A phenylalanine on one of the target's helices, about a turn from a pair of acidic residues, was the landmark of this binding site. The target was a ribbon-helix-helix CopG domain-containing protein from a Candidatus Lokiarchaeota archaeon, and the binder was a nanobody. All structures and changes in binding described here were predicted by a computational model, not measured.

Target sequence: MNEKQDKQKRKYDYRYIQFTVSPKEKDKIEEYMKKENYKTQSDFIRRLIFEHIRKQENPELFIATDDSNINPIVLERIAKNVRDIQQLLSQREEALEEMKRMITTLHTIAERNALAKERTMITVLLQMHTSLSLKQIQEETNLPEDVVFKVISDMNLFKITAAGRFALR

Starting nanobody: QVQLQESGGGLVQAGGSLRLSCAASGNTSSLGMMGWYRQAPGKEREFVAAIIRSGDSAYADSVKGRFTISRDNAKNTVYLQMNSLKPEDTAVYYCASFRDEYWGQGTQVTVSS

Computed backbone of the complex, before any changes:
Amino acid sequence: MNEKQDKQKRKYDYRYIQFTVSPKEKDKIEEYMKKENYKTQSDFIRRLIFEHIRKQENPELFIATDDSNINPIVLERIAKNVRDIQQLLSQREEALEEMKRMITTLHTIAERNALAKERTMITVLLQMHTSLSLKQIQEETNLPEDVVFKVISDMNLFKITAAGRFALR
Amino acid sequence: QVQLQESGGGLVQAGGSLRLSCAASGNTSSLGMMGWYRQAPGKEREFVAAIIRSGDSAYADSVKGRFTISRDNAKNTVYLQMNSLKPEDTAVYYCASFRDEYWGQGTQVTVSS
Repeated sequence: MNEKQDKQKRKYDYRYIQFTVSPKEKDKIEEYMKKENYKTQSDFIRRLIFEHIRKQENPELFIATDDSNINPIVLERIAKNVRDIQQLLSQREEALEEMKRMITTLHTIAERNALAKERTMITVLLQMHTSLSLKQIQEETNLPEDVVFKVISDMNLFKITAAGRFALR
Repeated sequence: QVQLQESGGGLVQAGGSLRLSCAASGNTSSLGMMGWYRQAPGKEREFVAAIIRSGDSAYADSVKGRFTISRDNAKNTVYLQMNSLKPEDTAVYYCASFRDEYWGQGTQVTVSS
């Protein structure tokens, strides 16, 4: 079923309230419905009735009717909700920072793994020879200077000898 | 067929700064990775810093954060900016071309306490 069919077929237990109005009363209802931009008379009347009911059930929410007389309970609820929203935003900011750190870490690992073949080639070459010049490494591996440099700049695995050659650490 | 000439060495007090230069001349079209070594009295020559033509650089741990290597490819010149100098940085500093193993004659850097 698509969403439009489901909404049209929603089986609420609706009951109808019918009443009659004079022609003048109907004209008034239609006038104020237009002024308040209501699309149907049913919505207009329902809003008015339940606005009255909510006022009877929750009188503290409707006590302050002008700008200067806001109910302190309503102010406290608003303040709490603002603070709760601020806390949620702070938690999201923290989560975003952690995700940025994780992305940076994964990028670093991917870069290291992208050169794993080249690192192995150079390592094996330097195991076979005590030390080699940069020219010899480039010639034997057929790797460009920048790739060789990225590999051999890991001073935990490689060293540069006093003669300006490269060896395993 | 390539000559490397260092300059900019001298005497400086601890915490001071010096800038070394290495000018390359001759058949410089094939110069690639260049950099600096140093040799303190009675010690082996040790790696300091290197830079490739693209500008990527690497440093020995003892100088990271204090030294900066740079190059001007148009002038075939490599620079070593040495900041926050310590007495243990006292050495002869050599410029090197790593691909073809050319060396400069060295320039003395002396850091007094």

Numbering runs sequentially along each chain, not by an antibody scheme. The landmark, target Phe149, began among nanobody Met33, Ile52, Asp56 and Ala58, while the nanobody's CDR3 loop lay near target Ser133 to Gln138. Every replacement was made in the nanobody, and each mutant was built from and compared with the running best.

The first mutant, F98L, changed a CDR3 phenylalanine that grazed target Leu134, Ile160, Gly164 and Phe166. It was a poorer predicted binder and was dropped. The model could not place it reliably, so the contacts offered no explanation.

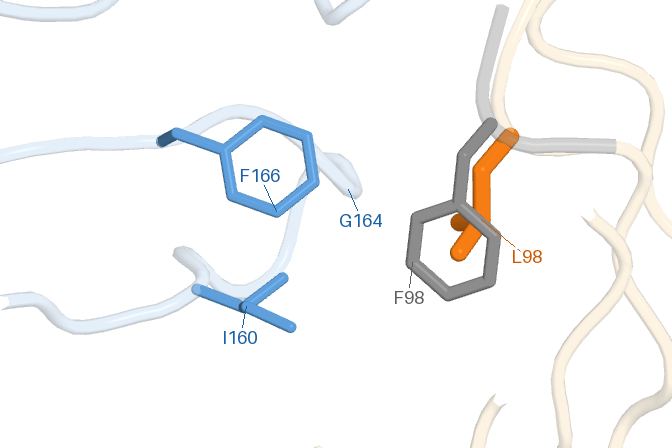
F98L near target Ile160, Gly164 and Phe166, with the old side chain gray, the new one orange and target residues blue. In every panel, a dashed line is a polar contact in that particular model; only those that persist from model to model count as bonds in the text.

R99Y replaced a CDR3 arginine that lay against target Lys135 and hydrogen-bonded to Gln138. The modelled interaction got stronger, and this became the running best. Tyr99 lost the hydrogen bond but rested against Leu134, Lys135 and Gln138. Its ring probably suited the leucine and the lysine's hydrocarbon stem, and removing a positive charge beside Lys135 may also have helped.

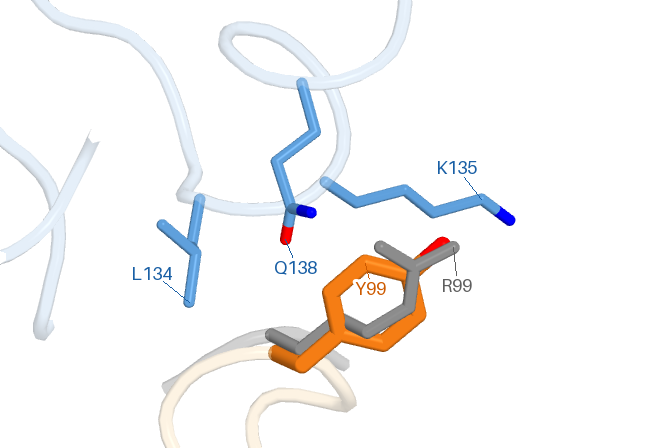
R99Y with target Leu134, Lys135 and Gln138.

The next mutant combined D56G, F98L and Y99F. In CDR2, Asp56 had touched target Phe149, while Phe98 met Gly164 and Tyr99 covered Leu134, Lys135 and Gln138. The combination underperformed badly in silico and was discarded. No dependable complex emerged, and the loss could not be assigned to any one replacement.

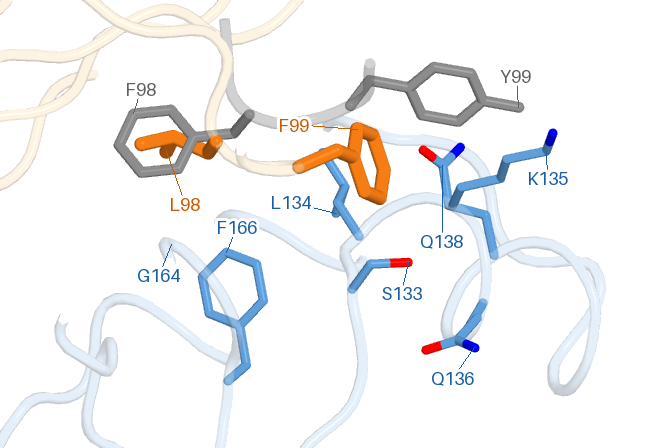
Y99F and F98L overlaid on the earlier pose, near target Leu134, Lys135, Gln138, Gly164 and Phe166.

S57T and A58L in CDR2 were then tried with F98L. Ser57 had only brushed target Phe149, Ala58 sat against it, and Phe98 touched Gly164. The result was a better predicted binder, and all three replacements were carried forward. Thr57 and Leu98 made much the same contacts as their predecessors, but Leu58 reached beyond Phe149 to Ser153 and Met155. Wider coverage of this largely nonpolar patch was a plausible source of the gain, though it was not tested alone. The gain came even as framework Tyr37 lost its hold on target Thr161 and Ala162.

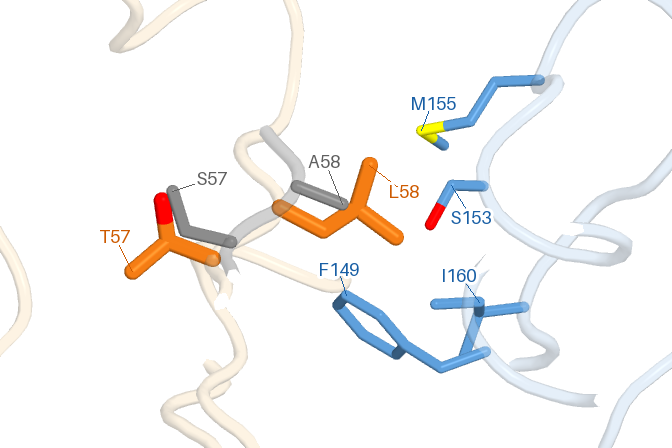
A58L and S57T with target Phe149, Ser153, Met155 and Ile160.

D56F put an aromatic ring in place of the aspartate beside target Phe149. The modelled interaction weakened, so Asp56 stayed. Phe56 touched Lys150 as well as Phe149, yet the extra contact did not pay. An acidic side chain may simply have been the better neighbour for that lysine, although no salt bridge had been seen.

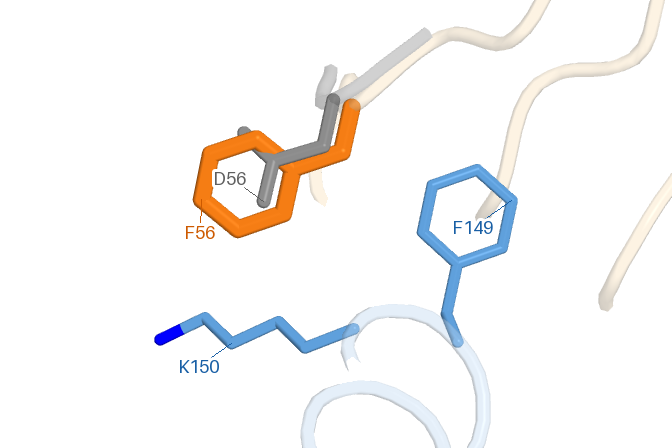
D56F beside target Phe149 and Lys150.

I52L exchanged one isomer for another in CDR2, where Ile52 nestled against target Glu145, Asp146 and Phe149. This mutant was a far poorer predicted binder and was rejected. Its placement on the target was uncertain. Since leucine matches isoleucine in size and is similarly hydrophobic, the position seemed sensitive to side-chain shape.

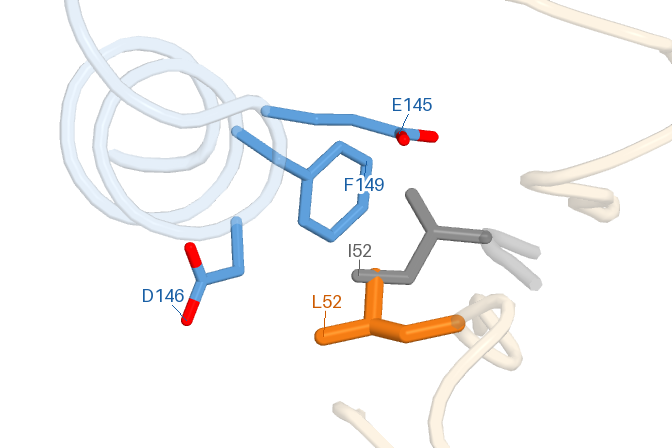
I52L with target Glu145, Asp146 and Phe149.

T57R altered a threonine that had only glancing contact with target Phe149. Predicted binding was essentially unchanged, and Thr57 was retained. Arg57 was just as peripheral, which probably explained why a long, charged side chain made so little difference.

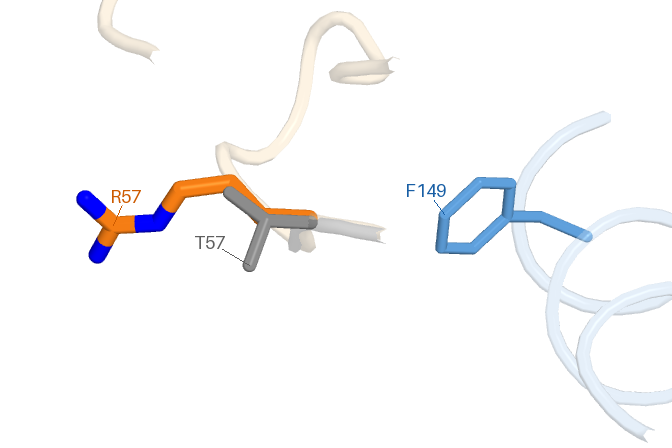
T57R near target Phe149.

I52K, R53S and L58T came together in CDR2. Ile52 had contacted target Glu145, Asp146 and Phe149, Arg53 had skimmed Glu145, and Leu58 had spanned Phe149, Ser153 and Met155. In silico, the mutant fell far below the running best and was set aside. It had no trustworthy bound arrangement. Lysine might seem a natural partner for the acidic pair, but making both 52 and 58 polar may have cost too much nonpolar contact around Phe149.

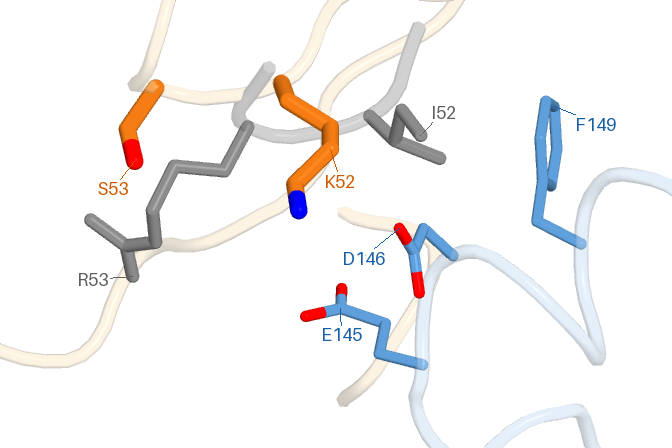
I52K and R53S near target Glu145, Asp146 and Phe149.

E101P replaced a CDR3 glutamate that touched target Ser133 and formed a salt bridge with Arg165. It outperformed the running best in silico and took its place. Pro101 gave up the salt bridge and lay against Ser133 and Gly164. Nanobody Tyr99 gained a backbone-to-backbone hydrogen bond with Leu134, while Tyr37 left Gly164 and recovered both its contact with Ala162 and its hydrogen bond to the Thr161 backbone. Proline restricts the backbone, so it may have held the loop in a shape that seated its neighbours better.

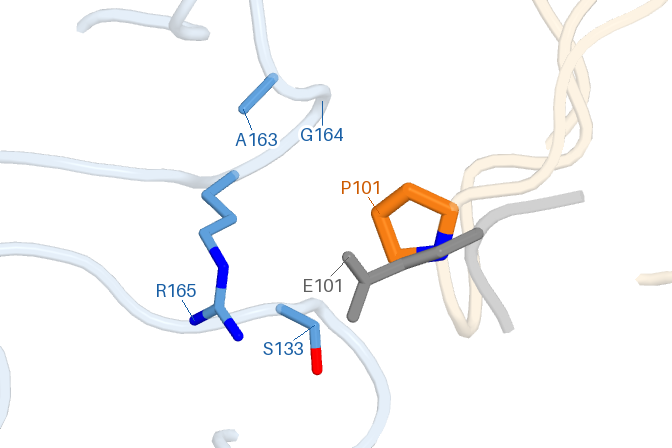
E101P with target Ser133, Ala163, Gly164 and Arg165.

Another CDR2 mutant carried A50V, D56G and T57Y. Ala50 had no consistent contact with the target, Asp56 leaned on Phe149, and Thr57 lay at that ring's fringe. The modelled interaction became much weaker, and none of these was kept. Val50 reached target Ile160, but Gly56 and Tyr57 hardly met Phe149, and nanobody Leu58 lost contact with it. Loosening around that ring was a likely cause, whichever replacement was responsible.

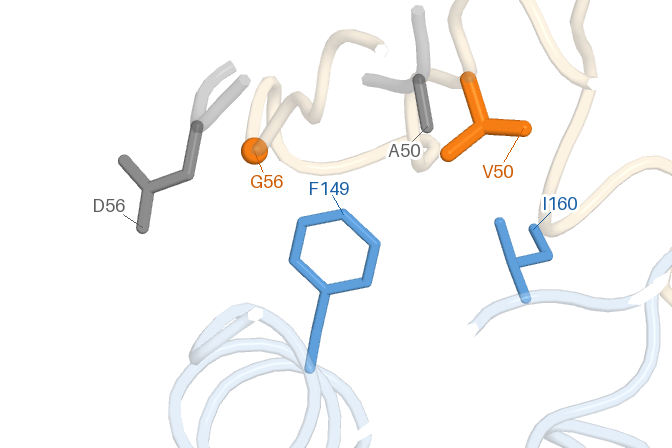
A50V and D56G near target Phe149 and Ile160.

Y99F, now on its own, removed the hydroxyl from a tyrosine that lay against target Leu134 and Lys135 and made backbone-to-backbone hydrogen bonds with both. Predicted binding weakened, and the tyrosine remained. Phe99 still touched both residues but kept only the bond to Lys135. The hydroxyl may have helped position the ring near polar Gln138, though the contacts did not establish this.

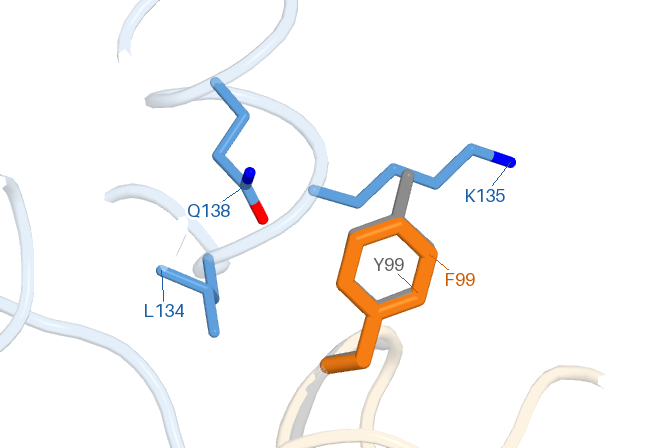
Y99F with target Leu134, Lys135 and Gln138.

A50T, Y99W and D100S were tested together. Ala50 stood clear of the target, Tyr99 engaged Leu134 and Lys135, and Asp100 in CDR3 touched Lys135 and formed a salt bridge with it. A much poorer predicted binder resulted, and it was abandoned. The model settled on no convincing complex. A bulkier ring and the loss of the charge pair could each have disturbed the grip on Lys135, but their effects were not separated.

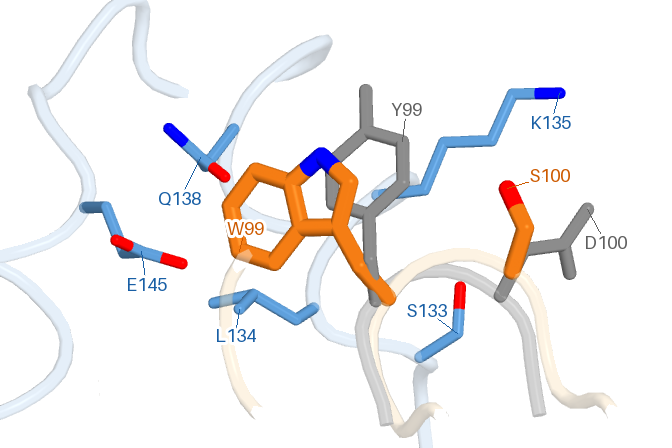
Y99W and D100S overlaid on the earlier pose, near target Ser133, Leu134, Lys135 and Gln138.

I52E introduced an acid where isoleucine met target Glu145, Asp146 and Phe149. It underperformed by a wide margin in silico, leaving Ile52 in place. No reliable binding mode was found. Repulsion from the target's acidic pair probably compounded the shape sensitivity that leucine had suggested.

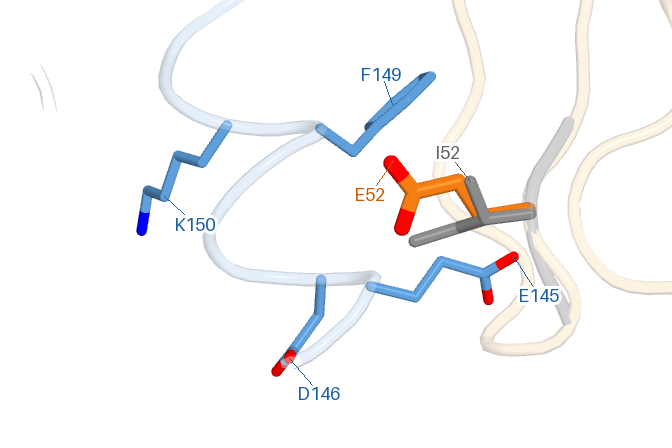
I52E overlaid on the earlier pose, near target Glu145, Asp146, Phe149 and Lys150.

D56T, T57M and P101N changed both CDR2 and CDR3. Asp56 had rested on target Phe149, Thr57 had grazed it, and Pro101 had adjoined Ser133 and Gly164. The modelled interaction was far weaker, and the running best stood. This mutant could not be positioned with confidence. Losing the proline's rigidity or the aspartate's charge may have mattered, but neither was isolated here.

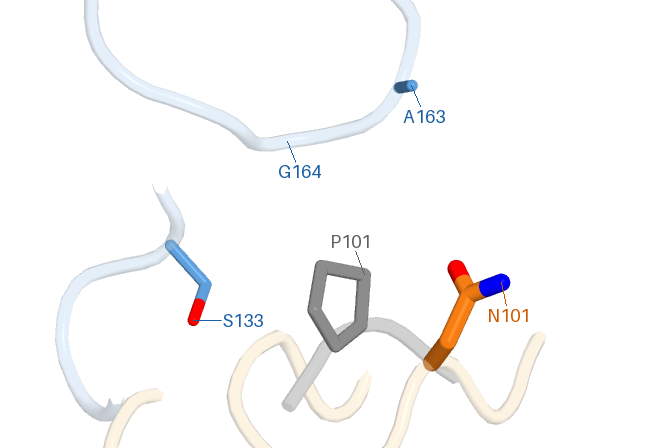
P101N near target Ser133, Ala163 and Gly164.

G32K in CDR1 was combined with I52W and Y59M in CDR2. Gly32 had scarcely reached target Glu145, Ile52 contacted Glu145, Asp146 and Phe149, and Tyr59 had no lasting target contact. This mutant was a better predicted binder and became the running best. Lys32 formed a salt bridge with Glu145, Trp52 lay against Glu145 and Phe149 while hydrogen-bonding to Asp146, and Met59 stayed off the interface. Elsewhere, nanobody Tyr99 gained a hydrogen bond to Gln138, and Met33 lost its Leu134 contact and its backbone hydrogen bond to Glu145. Tryptophan offers both a broad nonpolar face and an NH donor, which plausibly suited this mixed aromatic and acidic surface, but its share could not be separated from that of the other replacements.

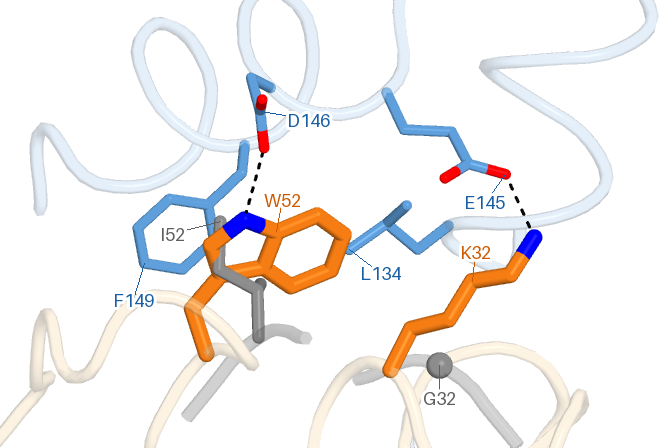
I52W and G32K with target Leu134, Glu145, Asp146 and Phe149.

A further mutant brought together D56G, Y99R and P101G. Asp56 had bordered target Phe149, Tyr99 engaged Leu134, Lys135 and Gln138, and Pro101 met Ser133 and Gly164. Predicted binding dropped sharply, and the mutant was not kept. Its bound position was unresolved. The glycines may have loosened both loops, while arginine restored a positive charge beside Lys135.

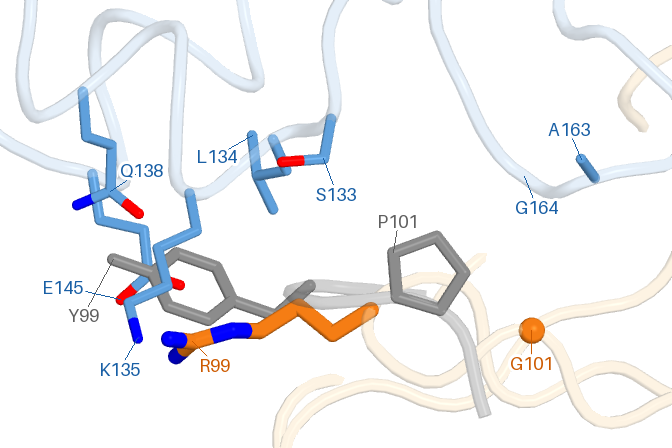
Y99R and P101G overlaid on the earlier pose, near target Ser133, Leu134, Lys135, Gln138 and Gly164.

Y99H put a smaller ring where tyrosine lay against target Leu134 and Lys135, hydrogen-bonding to the Lys135 backbone and to Gln138. It greatly underperformed in silico, so Tyr99 stayed. His99 preserved all of those contacts, which left the size of the loss unexplained. Its smaller, more polar ring may have covered the same patch less effectively.

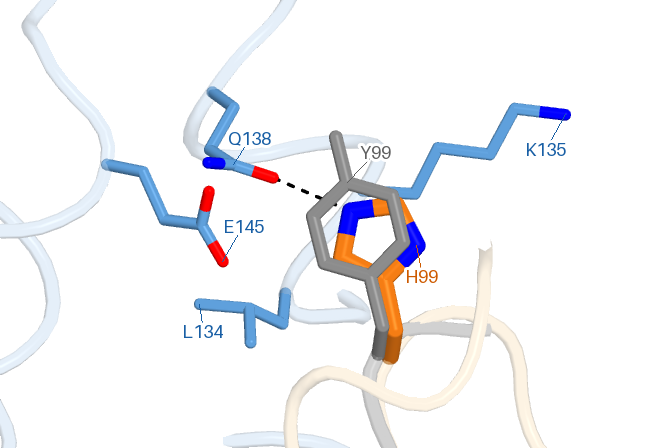
Y99H with target Leu134, Lys135, Gln138 and Glu145.

The best design overall carried G32K, I52W, S57T, A58L, Y59M, F98L, R99Y and E101P. It was a far better predicted binder than the starting nanobody, although confidence in its modelled interface was only moderate.

Final nanobody: QVQLQESGGGLVQAGGSLRLSCAASGNTSSLKMMGWYRQAPGKEREFVAAIWRSGDTLMADSVKGRFTISRDNAKNTVYLQMNSLKPEDTAVYYCASLYDPYWGQGTQVTVSS

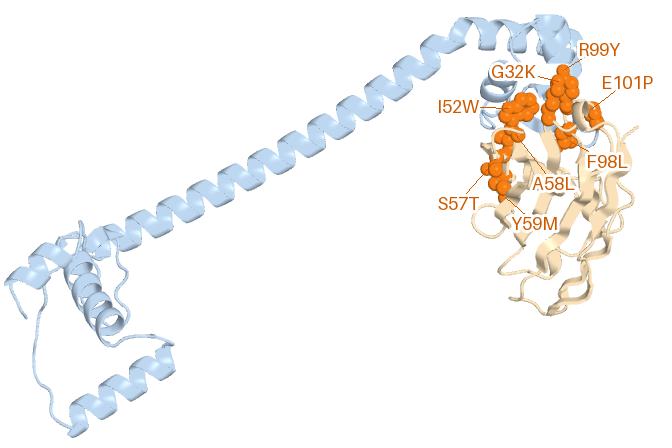
The whole final complex, with the target pale blue, the nanobody pale orange and side chains that differ from the start as orange spheres.

Against this target, the predictions favored surrounding Phe149 with nonpolar side chains while giving the neighbouring acids polar partners. In the nanobody, that meant Met33 against Phe149 and Phe166, Leu58 extending to Ser153 and Met155, Trp52 donating a hydrogen bond to Asp146, and Lys32 pairing with Glu145. The last three were each introduced alongside other replacements, so their individual value remained an inference. Around target Leu134, Lys135 and Gln138, the predictions favored tyrosine at 99, next to an acidic Asp100 and a rigid Pro101. Framework Tyr37, Glu44, Phe47 and Trp103 completed the interface along target Ile160 to Gly164, while position 57 was peripheral enough to accept arginine.

The predictions argued against leucine or glutamate at nanobody position 52, phenylalanine at 56, and phenylalanine, histidine or arginine at 99. Every mutant that gave up Asp56 was a poorer predicted binder, though most carried other replacements too. Neither a conservative swap nor an added contact was a safe bet in the model, which appeared to favor side chains that matched both the shape and the polarity of the patch beneath them.